# An antibody against a HicA family toxin

The target is a bacterial HicA family toxin from a type II toxin-antitoxin system.

Target sequence: MKLLEQAGAVFDREGRGDHIIYKREVGGKLLKAPVLESKKELPPEYSLMVFKQLGITDDEINKLVSP

Starting antibody Fv, numbered sequentially along each chain: VH: QVQLQESGPGLVKPSETLSLTCTVSGGSVNSERIVYGWIRQPPGKGLEWIGSIYDANVKLYNPSLKSRVTISVDTSKNQFSLKMNSMTAADTAVYYCARGTLNLLLGFEDDDGEHDVYWGQGTLVTVSS VL: QSALTQPPSVSGAPGQRVAISCTGSSANSKDDTIIHWYQQLPRTAPKLLIYGDNKRPSGVPDRFSGSQSGTSASLVITGLQPEDEADYFCQSFDHRLVVVVFGTGTKVTVL

The two are predicted to dock like this:
């Protein structure tokens, strides 16, 4: 997902099924989250949980979606 | 070690609102990247997920119950709560609170995280006149 | 939505092997639904027994194992013990609806 990569999340590996595992380093911790690879738009709750699991703050999200 | 304890009334009249609280000890209800949830089990029957709150922020609800359920967090008391409106006899069940991680919930197989789900002991709620 | 169907009961003698199926209502084998298993001893809360289809949390004996094939998952208990008499539930997460789904439950009886 472009927004994840813009926030500094990087590909880690392929997960089970249609999942891609992303990783992001925050404050010396390596955070990981499974992301469903789908052509369909995912529910907002799912996307928000993935951002939070990777340590992407509300401020960082707002900067990514606001030009 | 994190422990969970449900509390609330054991008896609720039909059409009234159930209010349950789960008190968290040995950890914070505000813990980053943690899922807290409510599950119920009618006597002698299976488990039904009611809803969850992730990272003390993102709320998820069972669509069949969503219109009458609210989950909330009280950080000052280290508790999370369930309110369920318009109770009927069909809502008689043991109600459990539970705690896990998002990655476990989503089926992530990385071995670096927590790999267990903690449950309260459960509290029976009977809906009767 | 989604439903996870389990047999209502299975039984076996001590030392025997029993298997519990968990079948989803969705027939899409490419979605590779991840299944967790819970054990619920009489009058107690459920306890995580198997996660990620086939992994055991610390303290769970190796006689418990899990597998998945197509739209069906299985919990296998080998060397059945009297203390294994309990209810067993599978559980999945539906990513499209963002919901937790529990199976219908299976009572294991040790003869």
């Amino acid at each position: 997902m472009k927004l994840l990569e813009q926030a500094g999340a990087v590909f880690d590996r392929e997960g089970r099924g249609d999942h891609i595992i992303y990783k992001r380093e925050v404050g010396g911790k390596l955070l990981k989250a499974p992301v469903l690879e789908s052509k369909k738009e995912l529910p907002p709750e799912y996307s928000l949980m993935v951002f939070k699991q990777l340590g992407i703050t509300d401020d960082e999200i707002n900067k990514l979606v606001s030009p | 070690q994190v422990q969970l304890q449900e509390s609330g009334p054991g008896l609720v009249k039909p059409s009234e609102t159930l209010s349950l609280t789960c008190t968290v000890s040995g950890g914070s209800v505000n813990s980053e990247r943690i899922v807290y949830g409510w599950i119920r089990q009618p006597p002698g029957k299976g488990l039904e997920w009611i809803g969850s709150i992730y990272d003390a922020n993102v709320k998820l609800y069972n669509p069949s119950l969503k219109s009458r359920v609210t989950i909330s967090v009280d950080t000052s008391k280290n508790q999370f709560s369930l309110k369920m409106n318009s109770m009927t006899a069909a809502d008689t069940a043991v109600y459990y609170c539970a705690r896990g991680t998002l990655n476990l919930l989503l089926g992530f197989e990385d071995d670096d995280g927590e790999h267990d789900v903690y449950w309260g002991q459960g509290t029976l709620v009977t809906v009767s006149s | 939505q989604s439903a996870l169907t389990q047999p209502p009961s299975v039984s076996g003698a001590p030392g025997q092997r029993v298997a519990i199926s968990c079948t989803g209502s969705s027939a899409n084998s490419k979605d590779d639904t991840i299944i967790h298993w819970y054990q619920q001893l009489p009058r107690t809360a459920p306890k995580l027994l198997i996660y990620g289809d086939n992994k055991r949390p610390s303290g769970v004996p190796d006689r418990f194992s899990g597998s998945q094939s197509g739209t069906s998952a299985s919990l296998v208990i080998t060397g059945l013990q009297p203390e294994d008499e309990a209810d067993y539930f599978c559980q999945s997460f539906d990513h499209r609806l963002v919901v937790v789904v529990f199976g219908t439950g299976t009572k294991v009886t040790v003869l």

All structures and binding changes here are computed predictions, not measurements.

## The heavy-chain loops and CDR-L3

The first candidate changes heavy-chain Arg33 to Leu and Glu109 to Lys. Arg33 rests against target Leu31 and Gln53, while Glu109 grazes target Arg16. Predicted binding is much weaker than for the starting design, our baseline, and no reliable pose emerges. Lysine near Arg16 could be repelled, but either mutation may be responsible.

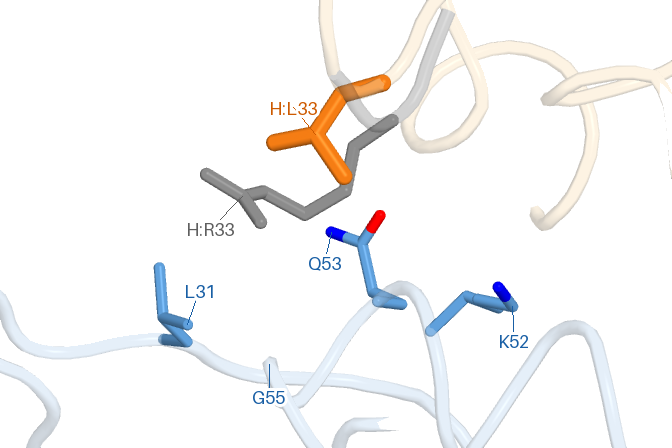
Heavy-chain Arg33 to Leu, with the old side chain gray, the new one orange, and target Leu31, Lys52, Gln53 and Gly55 blue. Throughout, dashed lines are the polar contacts of just the one model drawn; only those that persist from model to model count as bonds in the text.

Next comes light-chain His95 to Leu. The histidine hydrogen-bonds to target His19 and also touches target Leu36 and Tyr46. Predicted binding is about the same, so the baseline stays. Leucine still meets His19 and Tyr46, suggesting that the hydrogen bond is dispensable.

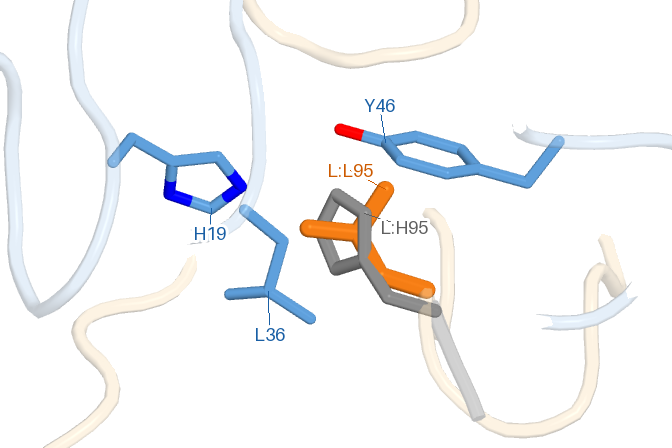
Light-chain His95 to Leu, beside target His19, Leu36 and Tyr46.

Heavy-chain Tyr54 to Gly is paired with Asp55 to Asn. Tyr54 lies against target Met49 and Lys52 and hydrogen-bonds to target Gln53; Asp55 forms a salt bridge with Lys52. The pair weakens predicted binding and leaves the pose uncertain. Losing the ring, the charge or both could explain this.

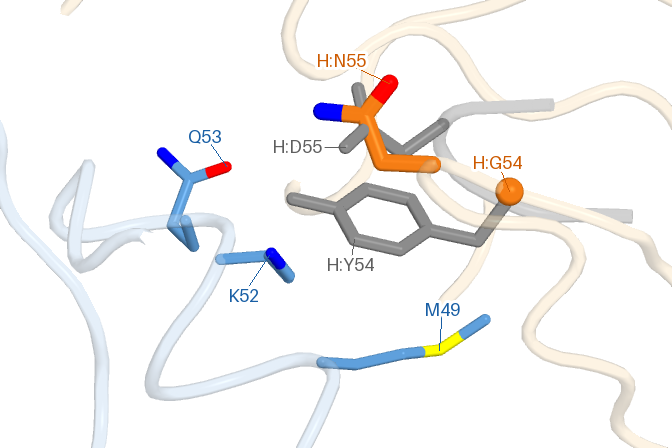
Heavy-chain Tyr54 to Gly and Asp55 to Asn, near target Met49, Lys52 and Gln53.

Another candidate combines heavy-chain Tyr54 to Thr with Leu102 to Ile. Both original residues touch target Met49 and Gln53. Predicted binding is weaker, with no dependable pose. Threonine is shorter than tyrosine, and isoleucine branches closer to the backbone than leucine, so either might fit this helix poorly.

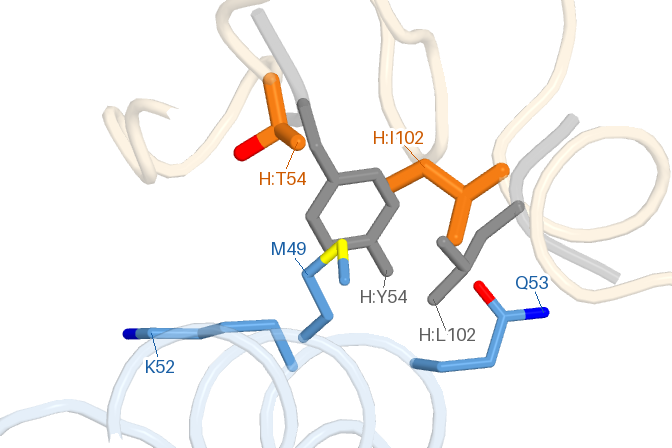
Heavy-chain Tyr54 to Thr and Leu102 to Ile, near target Met49, Lys52 and Gln53.

## The light-chain edge

Light-chain Arg96 to Ile replaces a residue that only brushes target Pro43. Predicted binding holds steady. Isoleucine makes similarly faint contact, so the positive charge seems to contribute little.

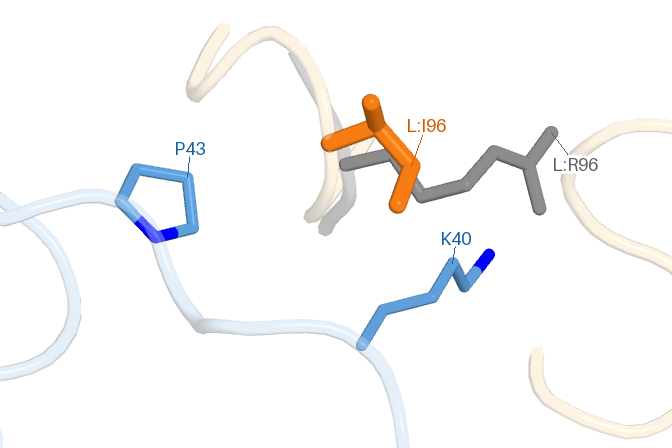
Light-chain Arg96 to Ile, near target Lys40 and Pro43.

Light-chain Arg96 to Val puts a smaller side chain at the same glancing contact. Again, predicted binding is essentially unchanged. Valine skims target Lys39 and Pro43, as befits a tolerant, peripheral position.

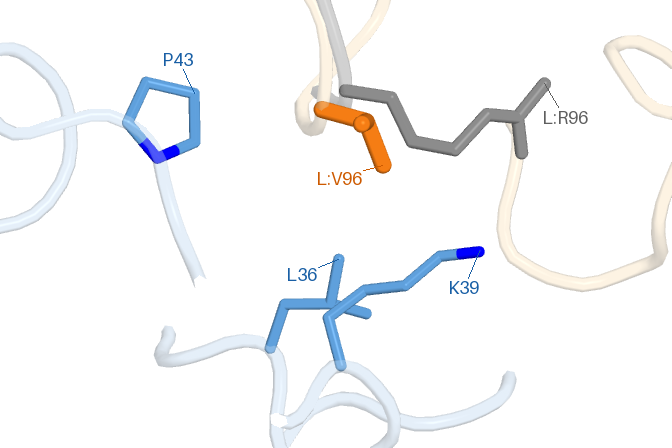
Light-chain Arg96 to Val, near target Leu36, Lys39 and Pro43.

Light-chain Asp32 to Glu lengthens an acidic residue that sits against target Gly17. There is no clear change in predicted binding. Glutamate finds no lasting partner, implying that the original contact matters little. None of these light-chain mutations is kept.

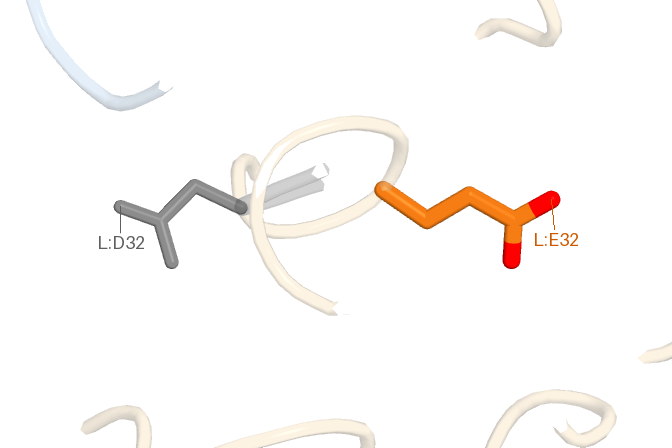
Light-chain Asp32 to Glu, with the old binder overlaid on the new pose and no target residue close enough to draw.

## The heavy chain across the target's helix and strands

Heavy-chain Arg33 to Pro comes with Leu60 to Glu. Arg33 contacts target Leu31 and Gln53, and Leu60 contacts target Glu45 and Met49. Predicted binding weakens, and the model cannot place the antibody confidently. Proline may distort the loop, or the new glutamate may repel Glu45.

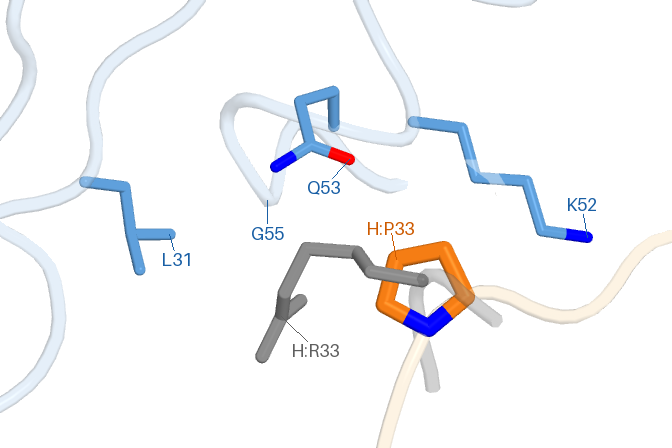
Heavy-chain Arg33 to Pro, near target Leu31, Lys52, Gln53 and Gly55.

Heavy-chain Arg33 to Trp, on its own, offers a broad ring to the same target Leu31 and Gln53. The result is weaker predicted binding and an unresolved pose. Arginine's long, flexible, polar side chain may suit this site, consistent with the losses in both paired candidates that replace it.

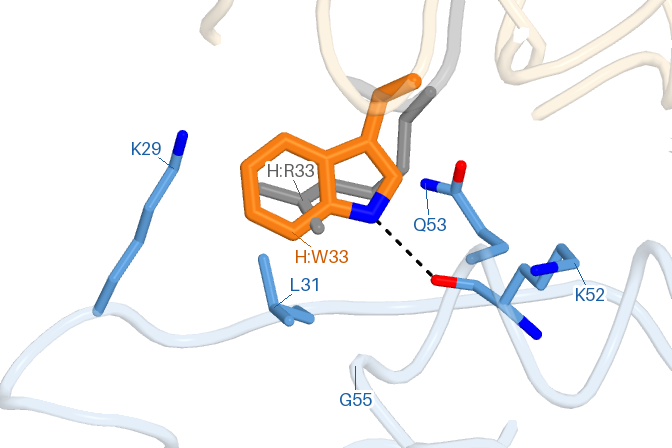
Heavy-chain Arg33 to Trp, near target Lys29, Leu31, Lys52, Gln53 and Gly55.

The next candidate carries heavy-chain Leu102 to Asp and Phe108 to Met. Leu102 touches target Met49 and Gln53; Phe108 covers target Ile21, Lys32 and Pro34. Predicted binding stays level, and neither mutation is adopted. Methionine preserves the ring's contacts and adds target Ala33. Aspartate loses Met49, but heavy-chain Leu105 and Leu106 now reach it, perhaps compensating.

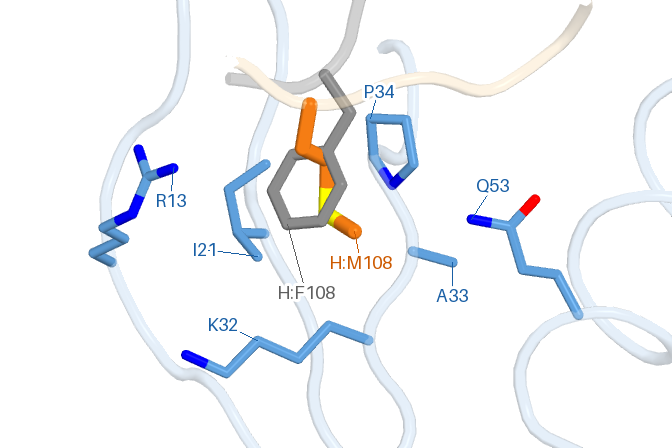
Heavy-chain Phe108 to Met, among target Arg13, Ile21, Lys32, Ala33, Pro34 and Gln53.

Heavy-chain Phe108 to Ser alone takes the ring away from target Ile21, Lys32 and Pro34. Predicted binding becomes weaker, without a trustworthy pose. Small, polar serine probably cannot cover a surface that phenylalanine and methionine both can.

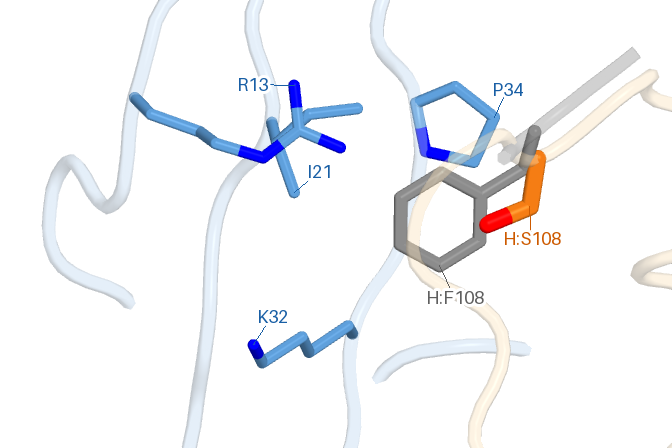
Heavy-chain Phe108 to Ser, near target Arg13, Ile21, Lys32 and Pro34.

Heavy-chain Asp55 to Glu lengthens the salt-bridge partner of target Lys52, while Phe108 to Tyr adds a hydroxyl to the ring over target Ile21, Lys32 and Pro34. Together they give weaker predicted binding. Both are chemically conservative, and with no reliable pose the cause remains unclear.

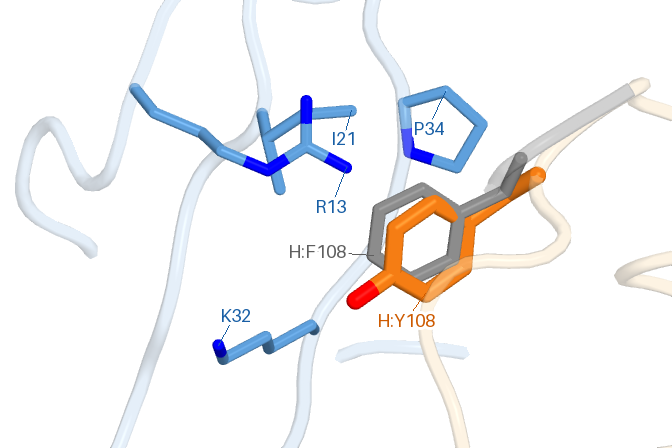
Heavy-chain Phe108 to Tyr, near target Arg13, Ile21, Lys32 and Pro34.

Heavy-chain Asn57 to Asp and Glu109 to Asp alter residues that touch target Lys52 and graze target Arg16, respectively. Predicted binding is comparable to the baseline's. Asp57 forms a salt bridge with Lys52, and Asp109 with target Arg13. Such bridges may gain little because charged groups must shed water to pair.

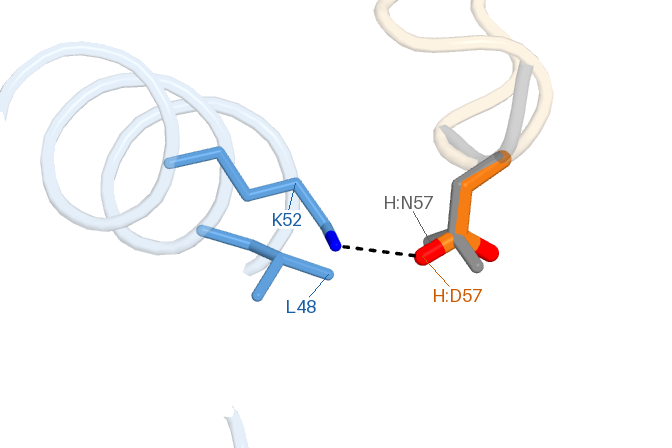
Heavy-chain Asn57 to Asp, near target Leu48 and Lys52.

Heavy-chain Leu60 to Ile reshapes the side chain against target Glu45 and Met49. This makes little difference to predicted binding. Isoleucine retains only Glu45, so this position's contact with Met49 appears expendable.

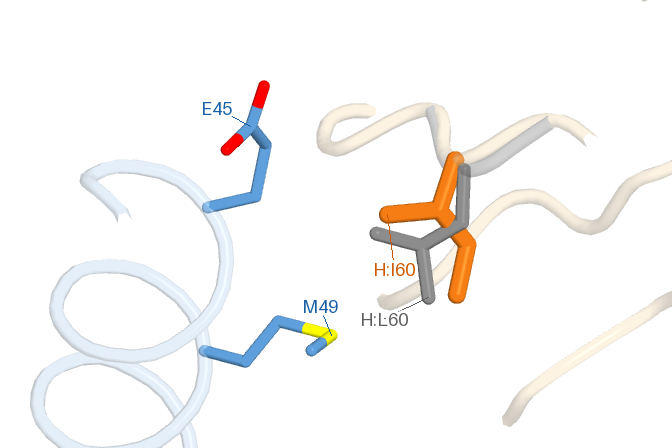
Heavy-chain Leu60 to Ile, beside target Glu45 and Met49.

Heavy-chain Tyr54 to Asp and Phe108 to Ala remove the rings facing target Met49, Lys52 and Gln53 and target Ile21, Lys32 and Pro34, respectively. Predicted binding is weaker and the pose uncertain. Lost nonpolar coverage is a plausible cause, though shrinking position 108 to serine already suffices for a loss. The starting design remains the baseline.

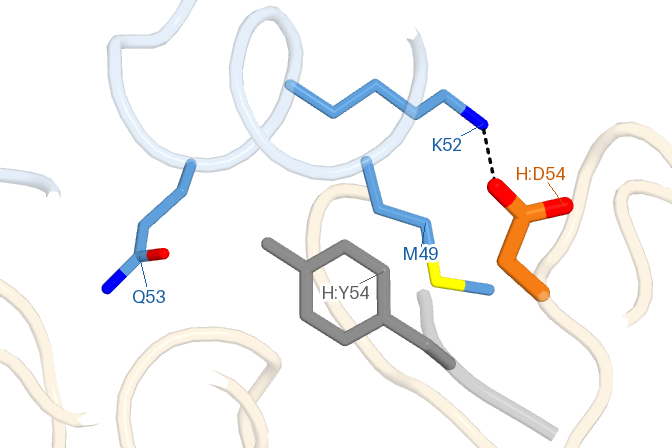
Heavy-chain Tyr54 to Asp, near target Met49, Lys52 and Gln53.

## CDR-H3 and the neighboring light-chain loops

Heavy-chain Phe108 to Tyr now accompanies light-chain His95 to Pro. Phe108 covers target Ile21, Lys32 and Pro34, while His95 meets target His19, Leu36 and Tyr46. Predicted binding is stronger, and both mutations enter the baseline.

Pro95 keeps Leu36 and Tyr46 but leaves His19, and Tyr108 has no consistent contact in this prediction. Heavy-chain Tyr54 trades its hydrogen bonds to target Gln53 for one to the target Met49 backbone, while the heavy-chain Asn103 backbone now bonds to Gln53. Proline may stiffen its loop and reseat the antibody, but neither mutation is tested alone.

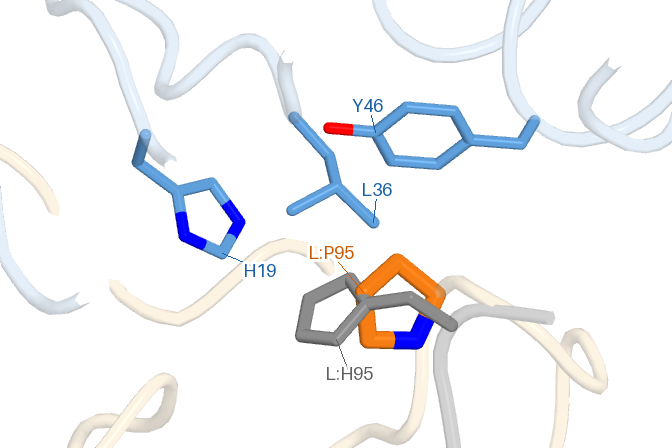
Light-chain His95 to Pro, beside target His19, Leu36 and Tyr46.

On this baseline, light-chain Ile34 to Ala trims a side chain lying against target Arg16. Predicted binding strengthens, so the mutation is carried forward. Alanine hardly reaches Arg16, but heavy-chain Glu109 now touches target Gly15, and light-chain Lys30 makes a backbone-to-backbone hydrogen bond with target Asp18. Light-chain Asp32 is no longer close to the like-charged Asp18. Less bulk probably lets this target loop settle more favorably.

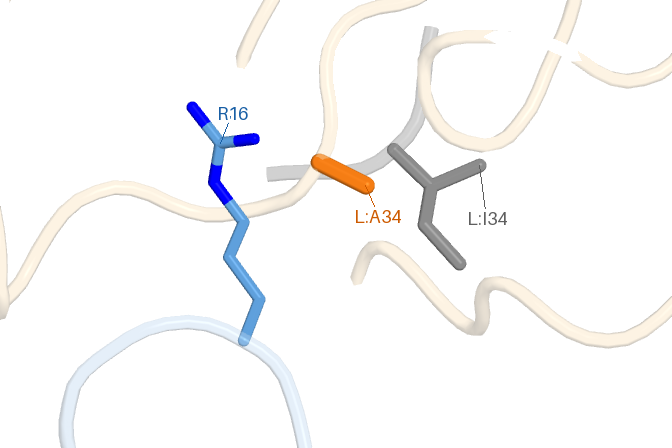
Light-chain Ile34 to Ala, beside target Arg16.

Heavy-chain Leu106 to Thr changes a residue now nestled among target Pro34, Tyr46, Met49, Val50 and Gln53. Predicted binding is much weaker, and the baseline stands. Threonine hydrogen-bonds to Gln53 but loses Pro34, Tyr46 and Val50, and heavy-chain Asn103 loses its bond to the target Lys32 backbone. New polar contacts apparently cannot replace a well-filled hydrophobic pocket.

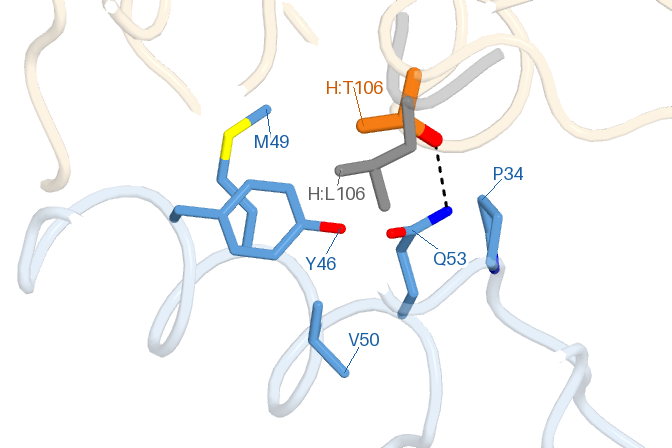
Heavy-chain Leu106 to Thr, among target Pro34, Tyr46, Met49, Val50 and Gln53.

## The whole interface

The best design carries heavy-chain Phe108 to Tyr, light-chain His95 to Pro and light-chain Ile34 to Ala. Its predicted binding is much stronger than the starting design's, with moderate confidence in the modelled interface.

Final sequence: VH: QVQLQESGPGLVKPSETLSLTCTVSGGSVNSERIVYGWIRQPPGKGLEWIGSIYDANVKLYNPSLKSRVTISVDTSKNQFSLKMNSMTAADTAVYYCARGTLNLLLGYEDDDGEHDVYWGQGTLVTVSS VL: QSALTQPPSVSGAPGQRVAISCTGSSANSKDDTAIHWYQQLPRTAPKLLIYGDNKRPSGVPDRFSGSQSGTSASLVITGLQPEDEADYFCQSFDPRLVVVVFGTGTKVTVL

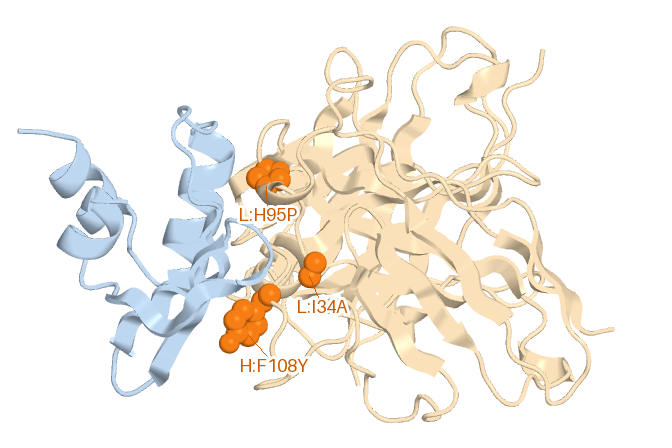
The final complex, with the target pale blue, the antibody pale orange and the mutated side chains as orange spheres.

The predictions favor nonpolar coverage of the target's helix and neighboring strands. Heavy-chain Leu106 fills the pocket lined by target Pro34, Tyr46, Met49 and Val50. Heavy-chain position 108 suits a large, mostly nonpolar side chain; in the final model, its tyrosine does cover target Ile21, Lys32 and Pro34. Heavy-chain Arg33 is worth retaining beside target Leu31 and Gln53. So is heavy-chain Tyr54 against target Met49 and Lys52, although it is only ever replaced alongside another mutation.

In the light chain, the predictions favor a small residue at position 34 beside target Arg16. They also favor Pro95 against target Leu36 and Tyr46, at least together with heavy-chain Tyr108. Added salt bridges bring no clear predicted gain. The changes to avoid are a bulky ring at heavy-chain position 33 and small, polar side chains at heavy-chain positions 106 and 108.